# A nanobody against the helical face of RelE

The nanobody covers a mostly helical surface near the N-terminus of RelE, the toxin of a bacterial addiction module. This surface mixes aromatic and aliphatic side chains with charged ones.

Target sequence: MLWVASAKKDLMDMPGDVRDTFGYALHLAQIGGKHVQAKPMKGFGSADVVEIVEDSKGDTFRAVYTVRFQERIYVLHCFQKKSTQGIRTPKPDMDKIHERLKWAERHAKGMTE

Starting binder: EVQLVESGGGVVQPGGSLRLSCAASGFTFSQYAMSWVRQAPGKGPEWVSWIFSRGSPTVYADSVKGRFTISRDNSKNTLYLQMNSLRPEDTALYYCARDGIPFEPGSPDYSSQGTLVTVSS

In silico complex, binder last:
Amino acid sequence: MLWVASAKKDLMDMPGDVRDTFGYALHLAQIGGKHVQAKPMKGFGSADVVEIVEDSKGDTFRAVYTVRFQERIYVLHCFQKKSTQGIRTPKPDMDKIHERLKWAERHAKGMTE
Amino acid sequence: EVQLVESGGGVVQPGGSLRLSCAASGFTFSQYAMSWVRQAPGKGPEWVSWIFSRGSPTVYADSVKGRFTISRDNSKNTLYLQMNSLRPEDTALYYCARDGIPFEPGSPDYSSQGTLVTVSS
Repeated sequence: MLWVASAKKDLMDMPGDVRDTFGYALHLAQIGGKHVQAKPMKGFGSADVVEIVEDSKGDTFRAVYTVRFQERIYVLHCFQKKSTQGIRTPKPDMDKIHERLKWAERHAKGMTE
Repeated sequence: EVQLVESGGGVVQPGGSLRLSCAASGFTFSQYAMSWVRQAPGKGPEWVSWIFSRGSPTVYADSVKGRFTISRDNSKNTLYLQMNSLRPEDTALYYCARDGIPFEPGSPDYSSQGTLVTVSS
């Protein structure tokens, strides 16, 4: 499992119950298991980009990862969405997901260090 | 200052039982998942069991499923490992660990010193 950019630090800053759920969910994904709370992200075509969603005290937290290679996952972005912002992923977070997915694709092909 | 102090190790015959305890202080225990890790002589660390910050769910290594039970009492800041049907291959130094991100290698913020469990005739 590989953490892209600040993804690990961002998860470490989240509440304990959120960190527990995301850590376990990422572990299941890494061992080829089926994720209990995982949903494919729309706009990426396939189940290659997956999000985990966990609510804590009225706030929604998300972790976004790709399962491109069965022996490896890339954790792209972990972020909080305030309850007052509706259900859509904020544009800055979506932009980070797209940017970091491009990096993960290059890294998986041996084109990025 | 985070402290994890384990107890309950010792020598036991094959098929016997032991209960390990881990007393936590210096942090909000209920905000952290916890795990038990063991290290046998000449081997690297082996994860044994893990428990959510709120006590459920629990996860076990295949080698201990059905024999070991992890639990916690958040009102007493204490983590437990009940070990039943012990085998010689369970002989190891057992320690508890606080998980920042569960199952992340090299991410336990703190671990205890360890208590020796020896399973032999």

Numbering is sequential along each chain and follows no antibody scheme. Nothing here is measured in an assay: structures and effects on binding are all a model's predictions. Each mutant is made from the best design so far and compared with it.

## A33→K/R54→H

Binder A33 grazes target D20, while binder R54 forms a salt bridge with target D17. The A33→K/R54→H mutant probably binds much less strongly. It has no reliable pose, so either the shorter, mostly neutral histidine or crowding by the lysine could be responsible.

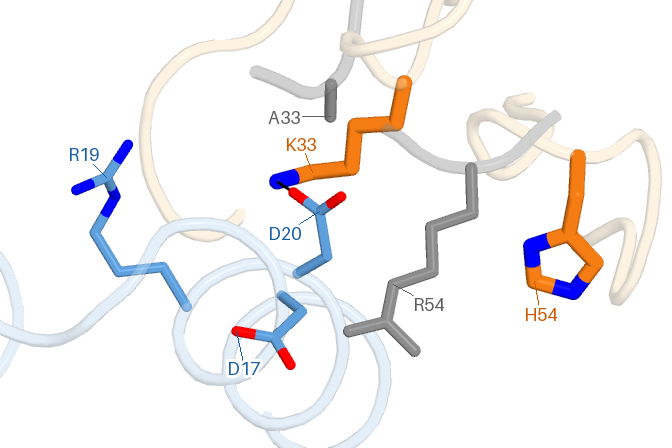
A33→K/R54→H, with old side chains in gray, new ones in orange, and target D17, R19 and D20 in blue. Here and below, any dashes link polar atoms that lie close in one sampled model; the discussion ignores those that don't recur across predictions.

## F103→H

Binder F103 rests against the rings of target Y24 and H27. F103→H is predicted to leave the nanobody a far weaker binder. The model cannot place it with confidence, which suggests that this design depends on the less polar phenyl ring.

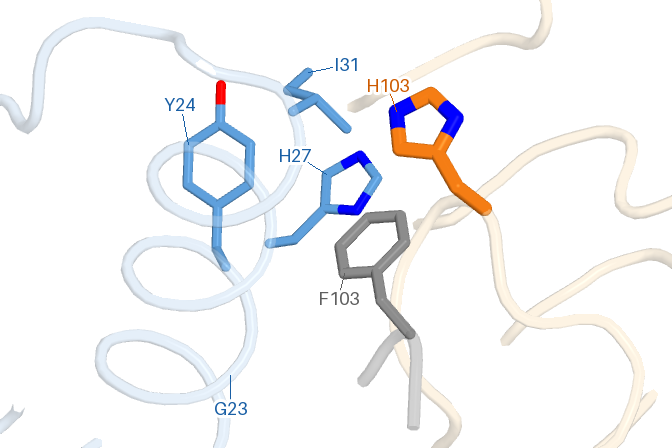
F103→H laid onto the earlier pose, with target G23, Y24, H27 and I31.

## P57→L

Binder P57 makes no lasting contact with the target. For the P57→L mutant, the predicted strength of binding grows greatly, and the mutation is carried forward. L57 reaches target Y24, probably burying more of its ring under a nonpolar side chain.

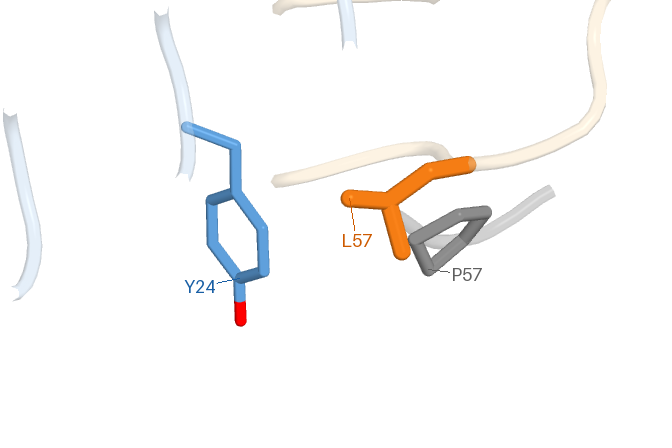
P57→L with target Y24.

## I101→R

Binder I101 lies against target W3, K8, L11 and M12. Modelled against the target, I101→R shows a large loss in affinity. No dependable pose emerges; arginine plausibly suits neither this largely hydrophobic patch nor the positive charge of K8.

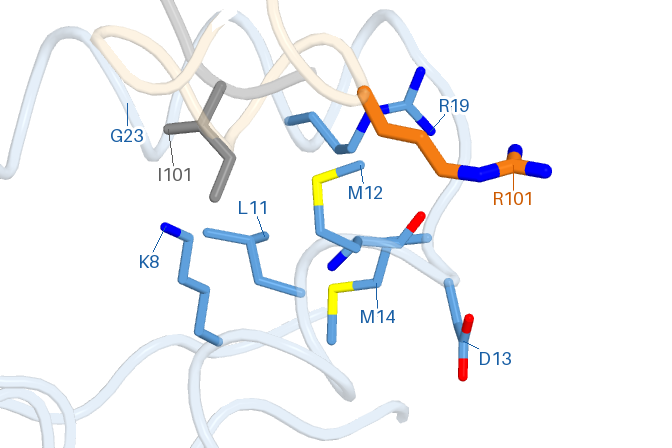
I101→R laid onto the earlier pose, with target K8, L11, M12 and R19.

## Q31→D

Binder Q31 hydrogen-bonds to the backbone of target G16 and, through its own backbone, to target R19. The Q31→D mutant probably binds about as strongly, and Q31 is retained. Aspartate preserves both bonds, which may explain the tolerance.

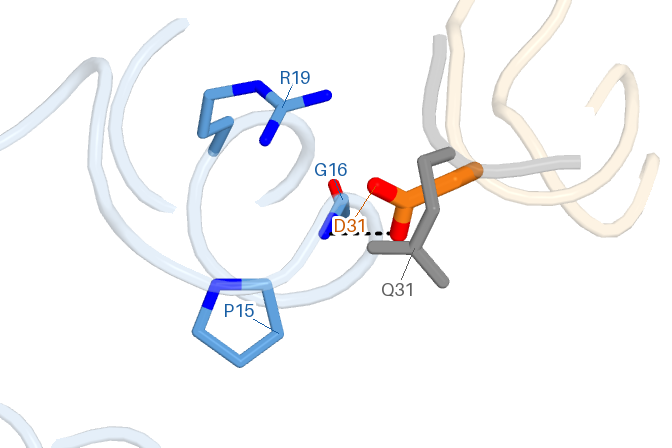
Q31→D with target P15, G16 and R19.

## Y32→R/G100→L

Binder Y32 brushes target R19, to which the backbone of binder G100 hydrogen-bonds. Y32→R/G100→L is predicted to leave the nanobody a stronger binder, and both mutations join L57 in the best design so far.

L100 now covers target W3, L11, M12 and R19. Binder I101 leaves target K8, L11 and M12 and reaches M1, while binder W50 and V59 gain contact with target Y24. R32 sits near the like charge of target R19, so the leucine's packing seems the likelier benefit, although neither mutation is tested alone.

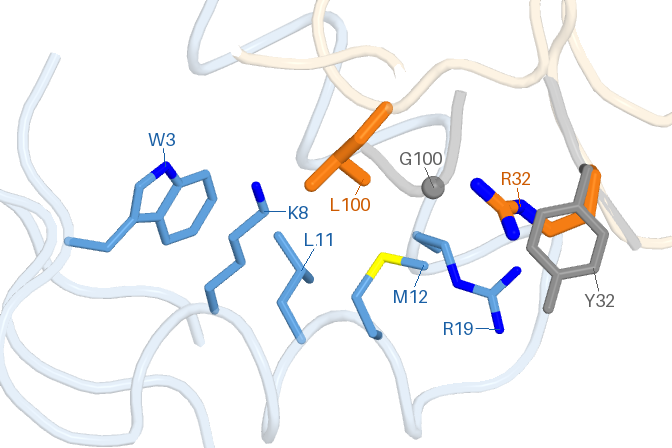
Y32→R/G100→L, with the old binder laid onto the new pose beside target W3, K8, L11, M12 and R19.

## L100→D/E104→D

Binder L100 sits on target W3, L11, M12 and R19, and binder E104 touches target M1. For L100→D/E104→D, the computed strength of binding shrinks sharply. Both aspartates form salt bridges with target K8, but D100 keeps only M12 of the leucine's partners, and binder I101 loses target L26 and H27. The new charge pairs apparently cannot repay the lost hydrophobic burial.

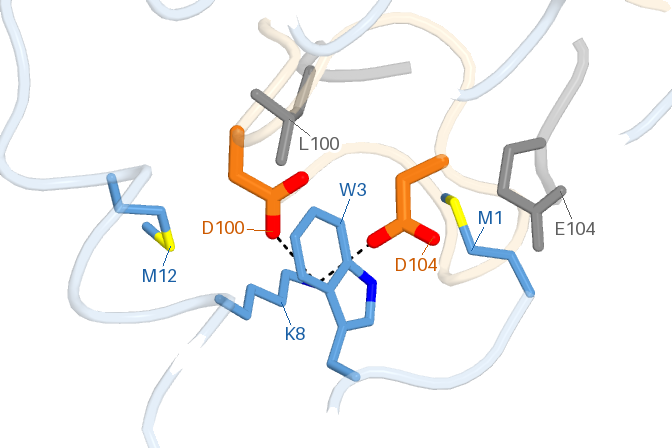
L100→D/E104→D, with the old binder laid onto the new pose beside target M1, W3, K8 and M12.

## F52→N/I101→L

Binder F52 lies over target D20 and Y24, and binder I101 now spans target M1, W3, G23, L26 and H27. This mutant shows a large predicted loss in affinity. Binder N52 and W50 both lose target Y24, and L101 loses target H27. New contacts from binder V59 to target H27, and from the binder G106 backbone to target K8, do not compensate. Uncovering Y24 is a plausible cost, but either mutation could contribute.

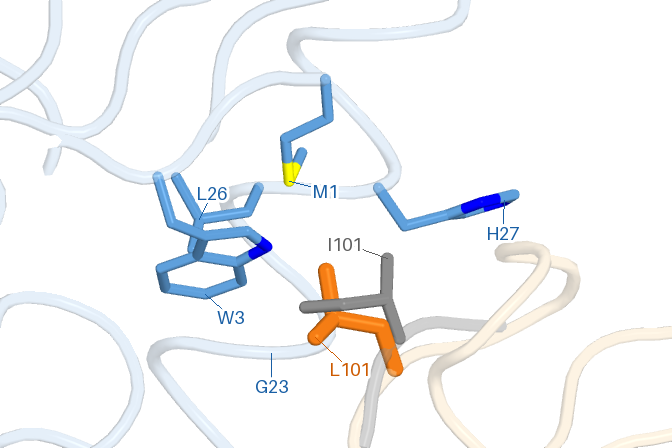
I101→L with target M1, W3, G23, L26 and H27.

## S53→F/I101→H

Binder S53 hydrogen-bonds to target D20 through both backbone and side chain, while binder I101 occupies the patch around target W3 and L26. The S53→F/I101→H mutant probably binds far less strongly. Its pose is uncertain, but phenylalanine removes a bonding hydroxyl and histidine brings polarity to a nonpolar site, and either could be costly.

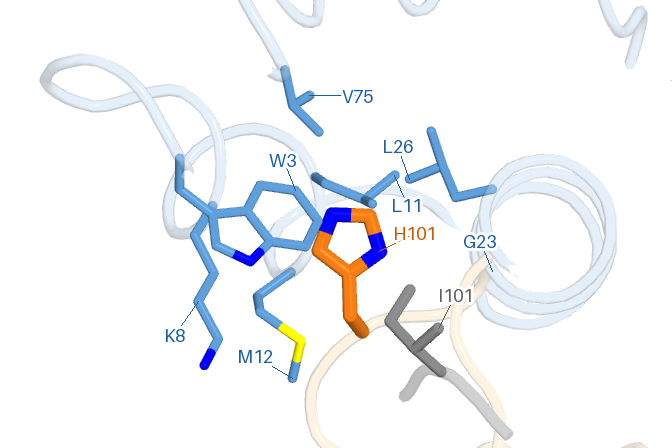
I101→H laid onto the earlier pose, with target W3, K8, L11, M12, G23, L26 and V75.

## S53→Y

Binder S53, the hydrogen-bond partner of target D20, here changes alone. S53→Y is expected to leave the nanobody a much weaker binder. No convincing pose is found. Tyrosine has a hydroxyl too, but its ring presumably holds that group too far out and crowds a site suited to serine.

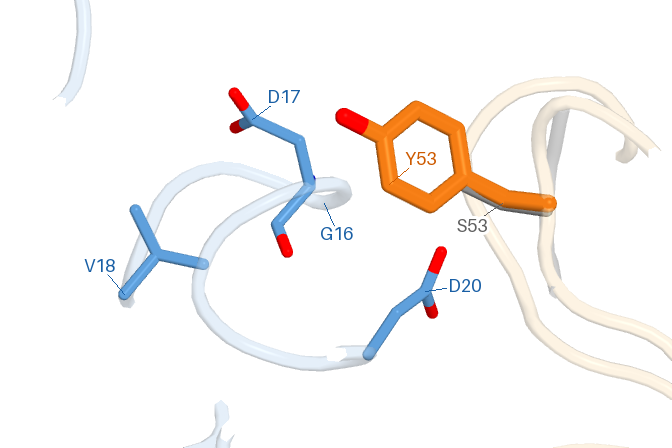
S53→Y laid onto the earlier pose, with target G16, D17, V18 and D20.

## I101→F

Binder I101 contacts target M1, W3, G23, L26 and H27. For the I101→F mutant, the modelled strength of binding shrinks. Phenylalanine keeps these partners except H27, suggesting that shape matters as well as hydrophobicity, and that a flat ring fits less well than a branched chain.

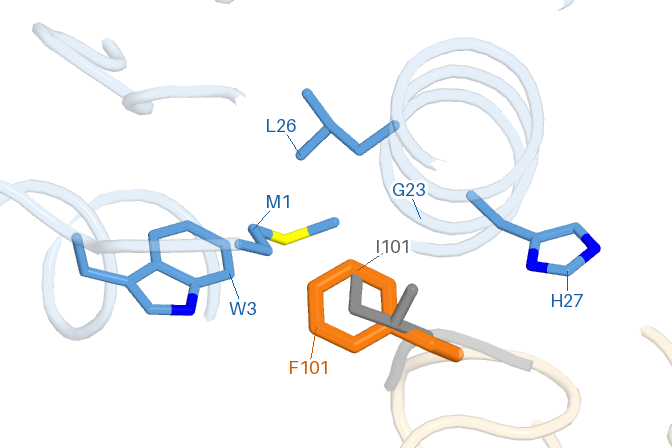
I101→F with target M1, W3, G23, L26 and H27.

## I101→T/S107→Q

Binder I101 bridges the target's N-terminus and the helix bearing L26, whereas binder S107 only skims target K8. Modelled against the target, I101→T/S107→Q shows a large loss in affinity. The complex cannot be placed reliably. Threonine is branched like isoleucine but smaller and polar, so it may underfill the patch, though an effect of the glutamine cannot be excluded.

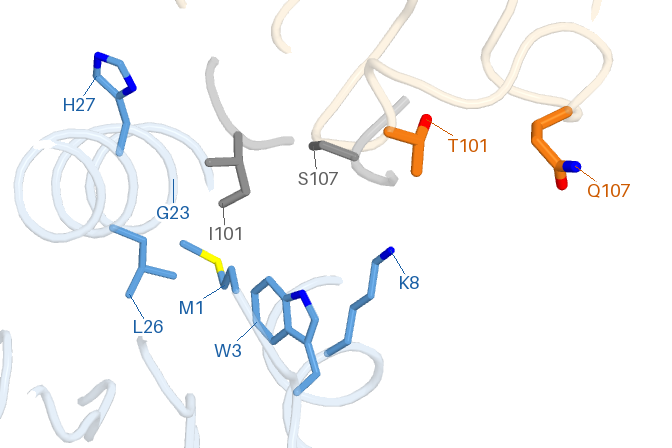
I101→T/S107→Q laid onto the earlier pose, with target M1, W3, K8, G23, L26 and H27.

## Q31→H/L100→A

Binder Q31 hydrogen-bonds to target G16 and R19, and binder L100 covers target W3, L11, M12 and R19. The Q31→H/L100→A mutant probably binds much less strongly. It yields no trustworthy pose. Since position 31 tolerates aspartate, the lost bulk of leucine is the likelier cause, although histidine may carry its own cost.

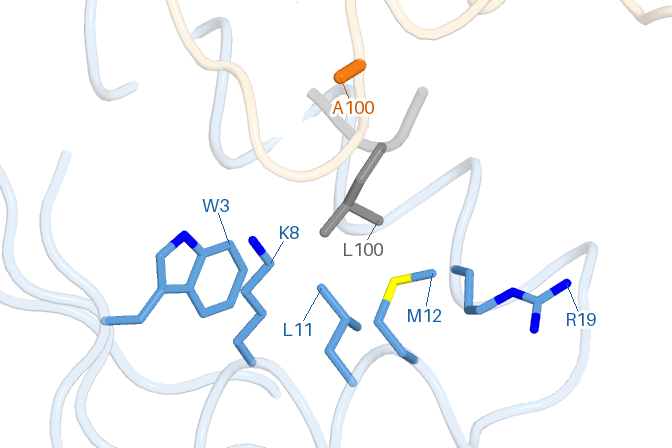
L100→A with target W3, K8, L11, M12 and R19.

## I101→F/E104→D

Binder I101 and E104 both touch target M1, and I101 also meets target W3, G23, L26 and H27. I101→F/E104→D is predicted to leave the nanobody a far weaker binder. F101 this time loses target L26, and D104 gives up target M1 for a marginal contact with target Q30. The loss exceeds that of I101→F alone, suggesting that shortening the acidic side chain adds a penalty.

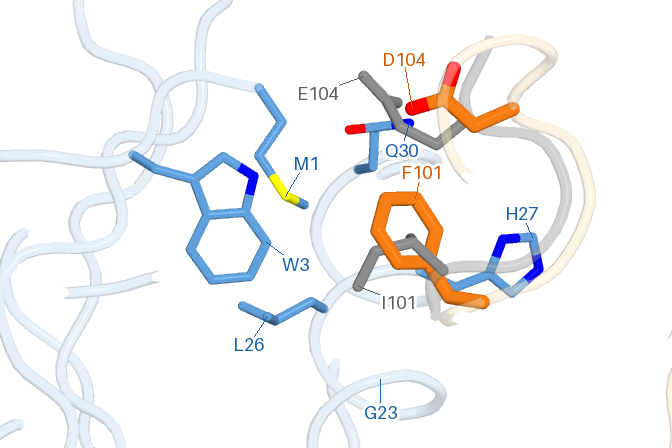
I101→F/E104→D with target M1, W3, G23, L26, H27 and Q30.

## I101→Y/G106→Q

Binder I101 fills the patch between target M1 and H27, while binder G106 lies at the edge of target K8. For I101→Y/G106→Q, the predicted strength of binding shrinks greatly. Y101 retains only target M1 and G23, Q106 finds no steady partner, and binder P102 loses its backbone hydrogen bond to target H27. The bulky phenol may displace the loop, or the loop may need glycine's flexibility.

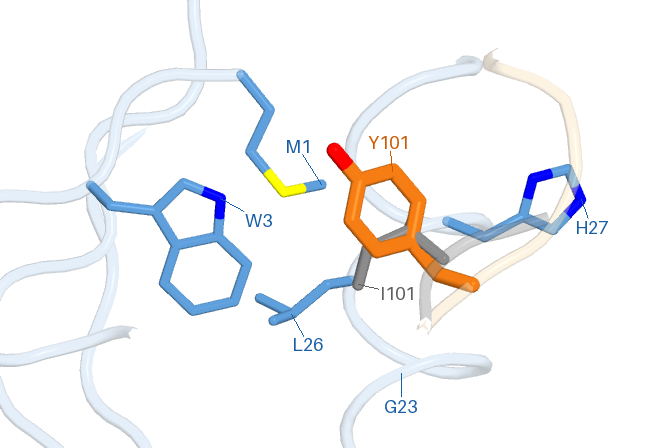
I101→Y with target M1, W3, G23, L26 and H27.

## F103→H alongside R32, L57 and L100

In the best design so far, binder F103 rests on target H27 but no longer on Y24. Modelled in this setting, F103→H shows essentially no change in affinity, and F103 is retained. H103 only grazes target H27. The same mutation has a large predicted cost in the starting design, so the packing since added by binder L57 and L100 may have reduced the reliance on this ring.

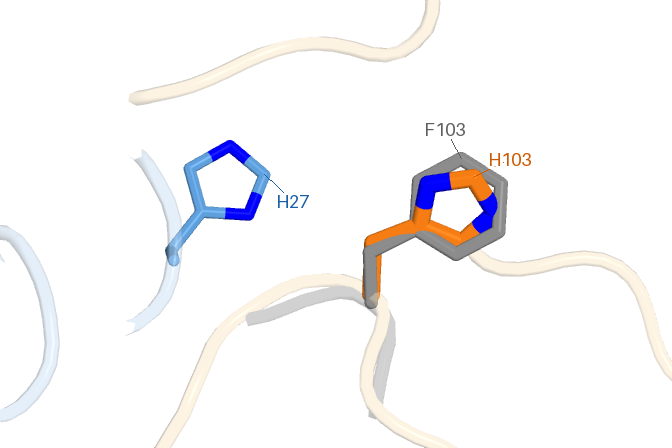
F103→H with target H27.

## D109→T

Binder D109 makes only glancing contact with target M12. The D109→T mutant probably binds far less strongly. It has no reliable pose, and so slight a contact does not explain the loss. The aspartate might instead help shape the binder's own loop.

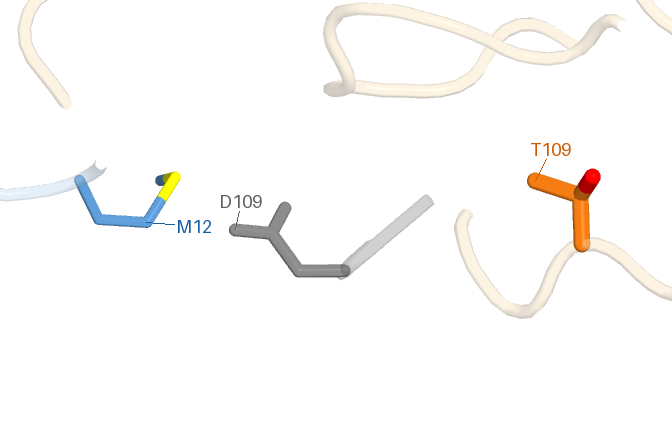
D109→T laid onto the earlier pose, with target M12.

## The resulting design and what RelE favors

The best design overall carries Y32→R/P57→L/G100→L. It is predicted to bind far more strongly than the starting design, and its interface is modelled with moderate confidence.

Final binder: EVQLVESGGGVVQPGGSLRLSCAASGFTFSQRAMSWVRQAPGKGPEWVSWIFSRGSLTVYADSVKGRFTISRDNSKNTLYLQMNSLRPEDTALYYCARDLIPFEPGSPDYSSQGTLVTVSS

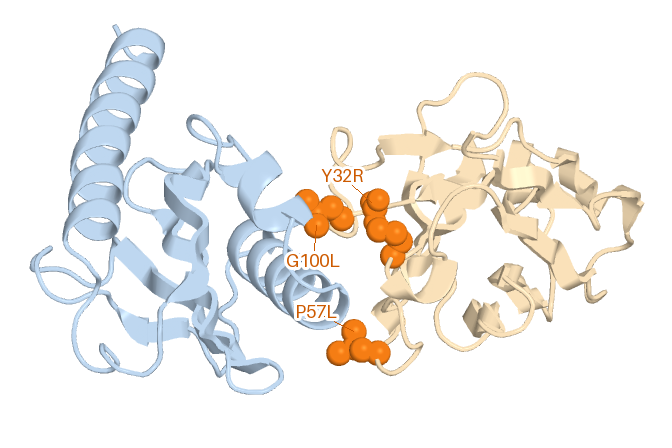
The final complex, with the target in pale blue, the binder in pale orange, and the side chains changed by Y32→R/P57→L/G100→L as orange spheres.

The predictions favor aliphatic side chains on the target's hydrophobic patches: leucine at binder position 100 over target W3, L11 and M12, and isoleucine at 101 across target M1, W3, G23, L26 and H27. They also favor nonpolar cover for target Y24, supplied by binder W50, F52, L57 and V59, and a small hydrogen-bonding serine at 53 facing target D20. Binder D109 and, less certainly, E104 are best kept. Position 31 accepts aspartate, while 103 accepts histidine only in the later design.

The predictions argue against aromatic bulk at binder position 53 and against charge or rings at 101. On the less direct evidence of paired mutations, they also disfavor small or acidic residues at 100, even where these gain a salt bridge in exchange for hydrophobic contact.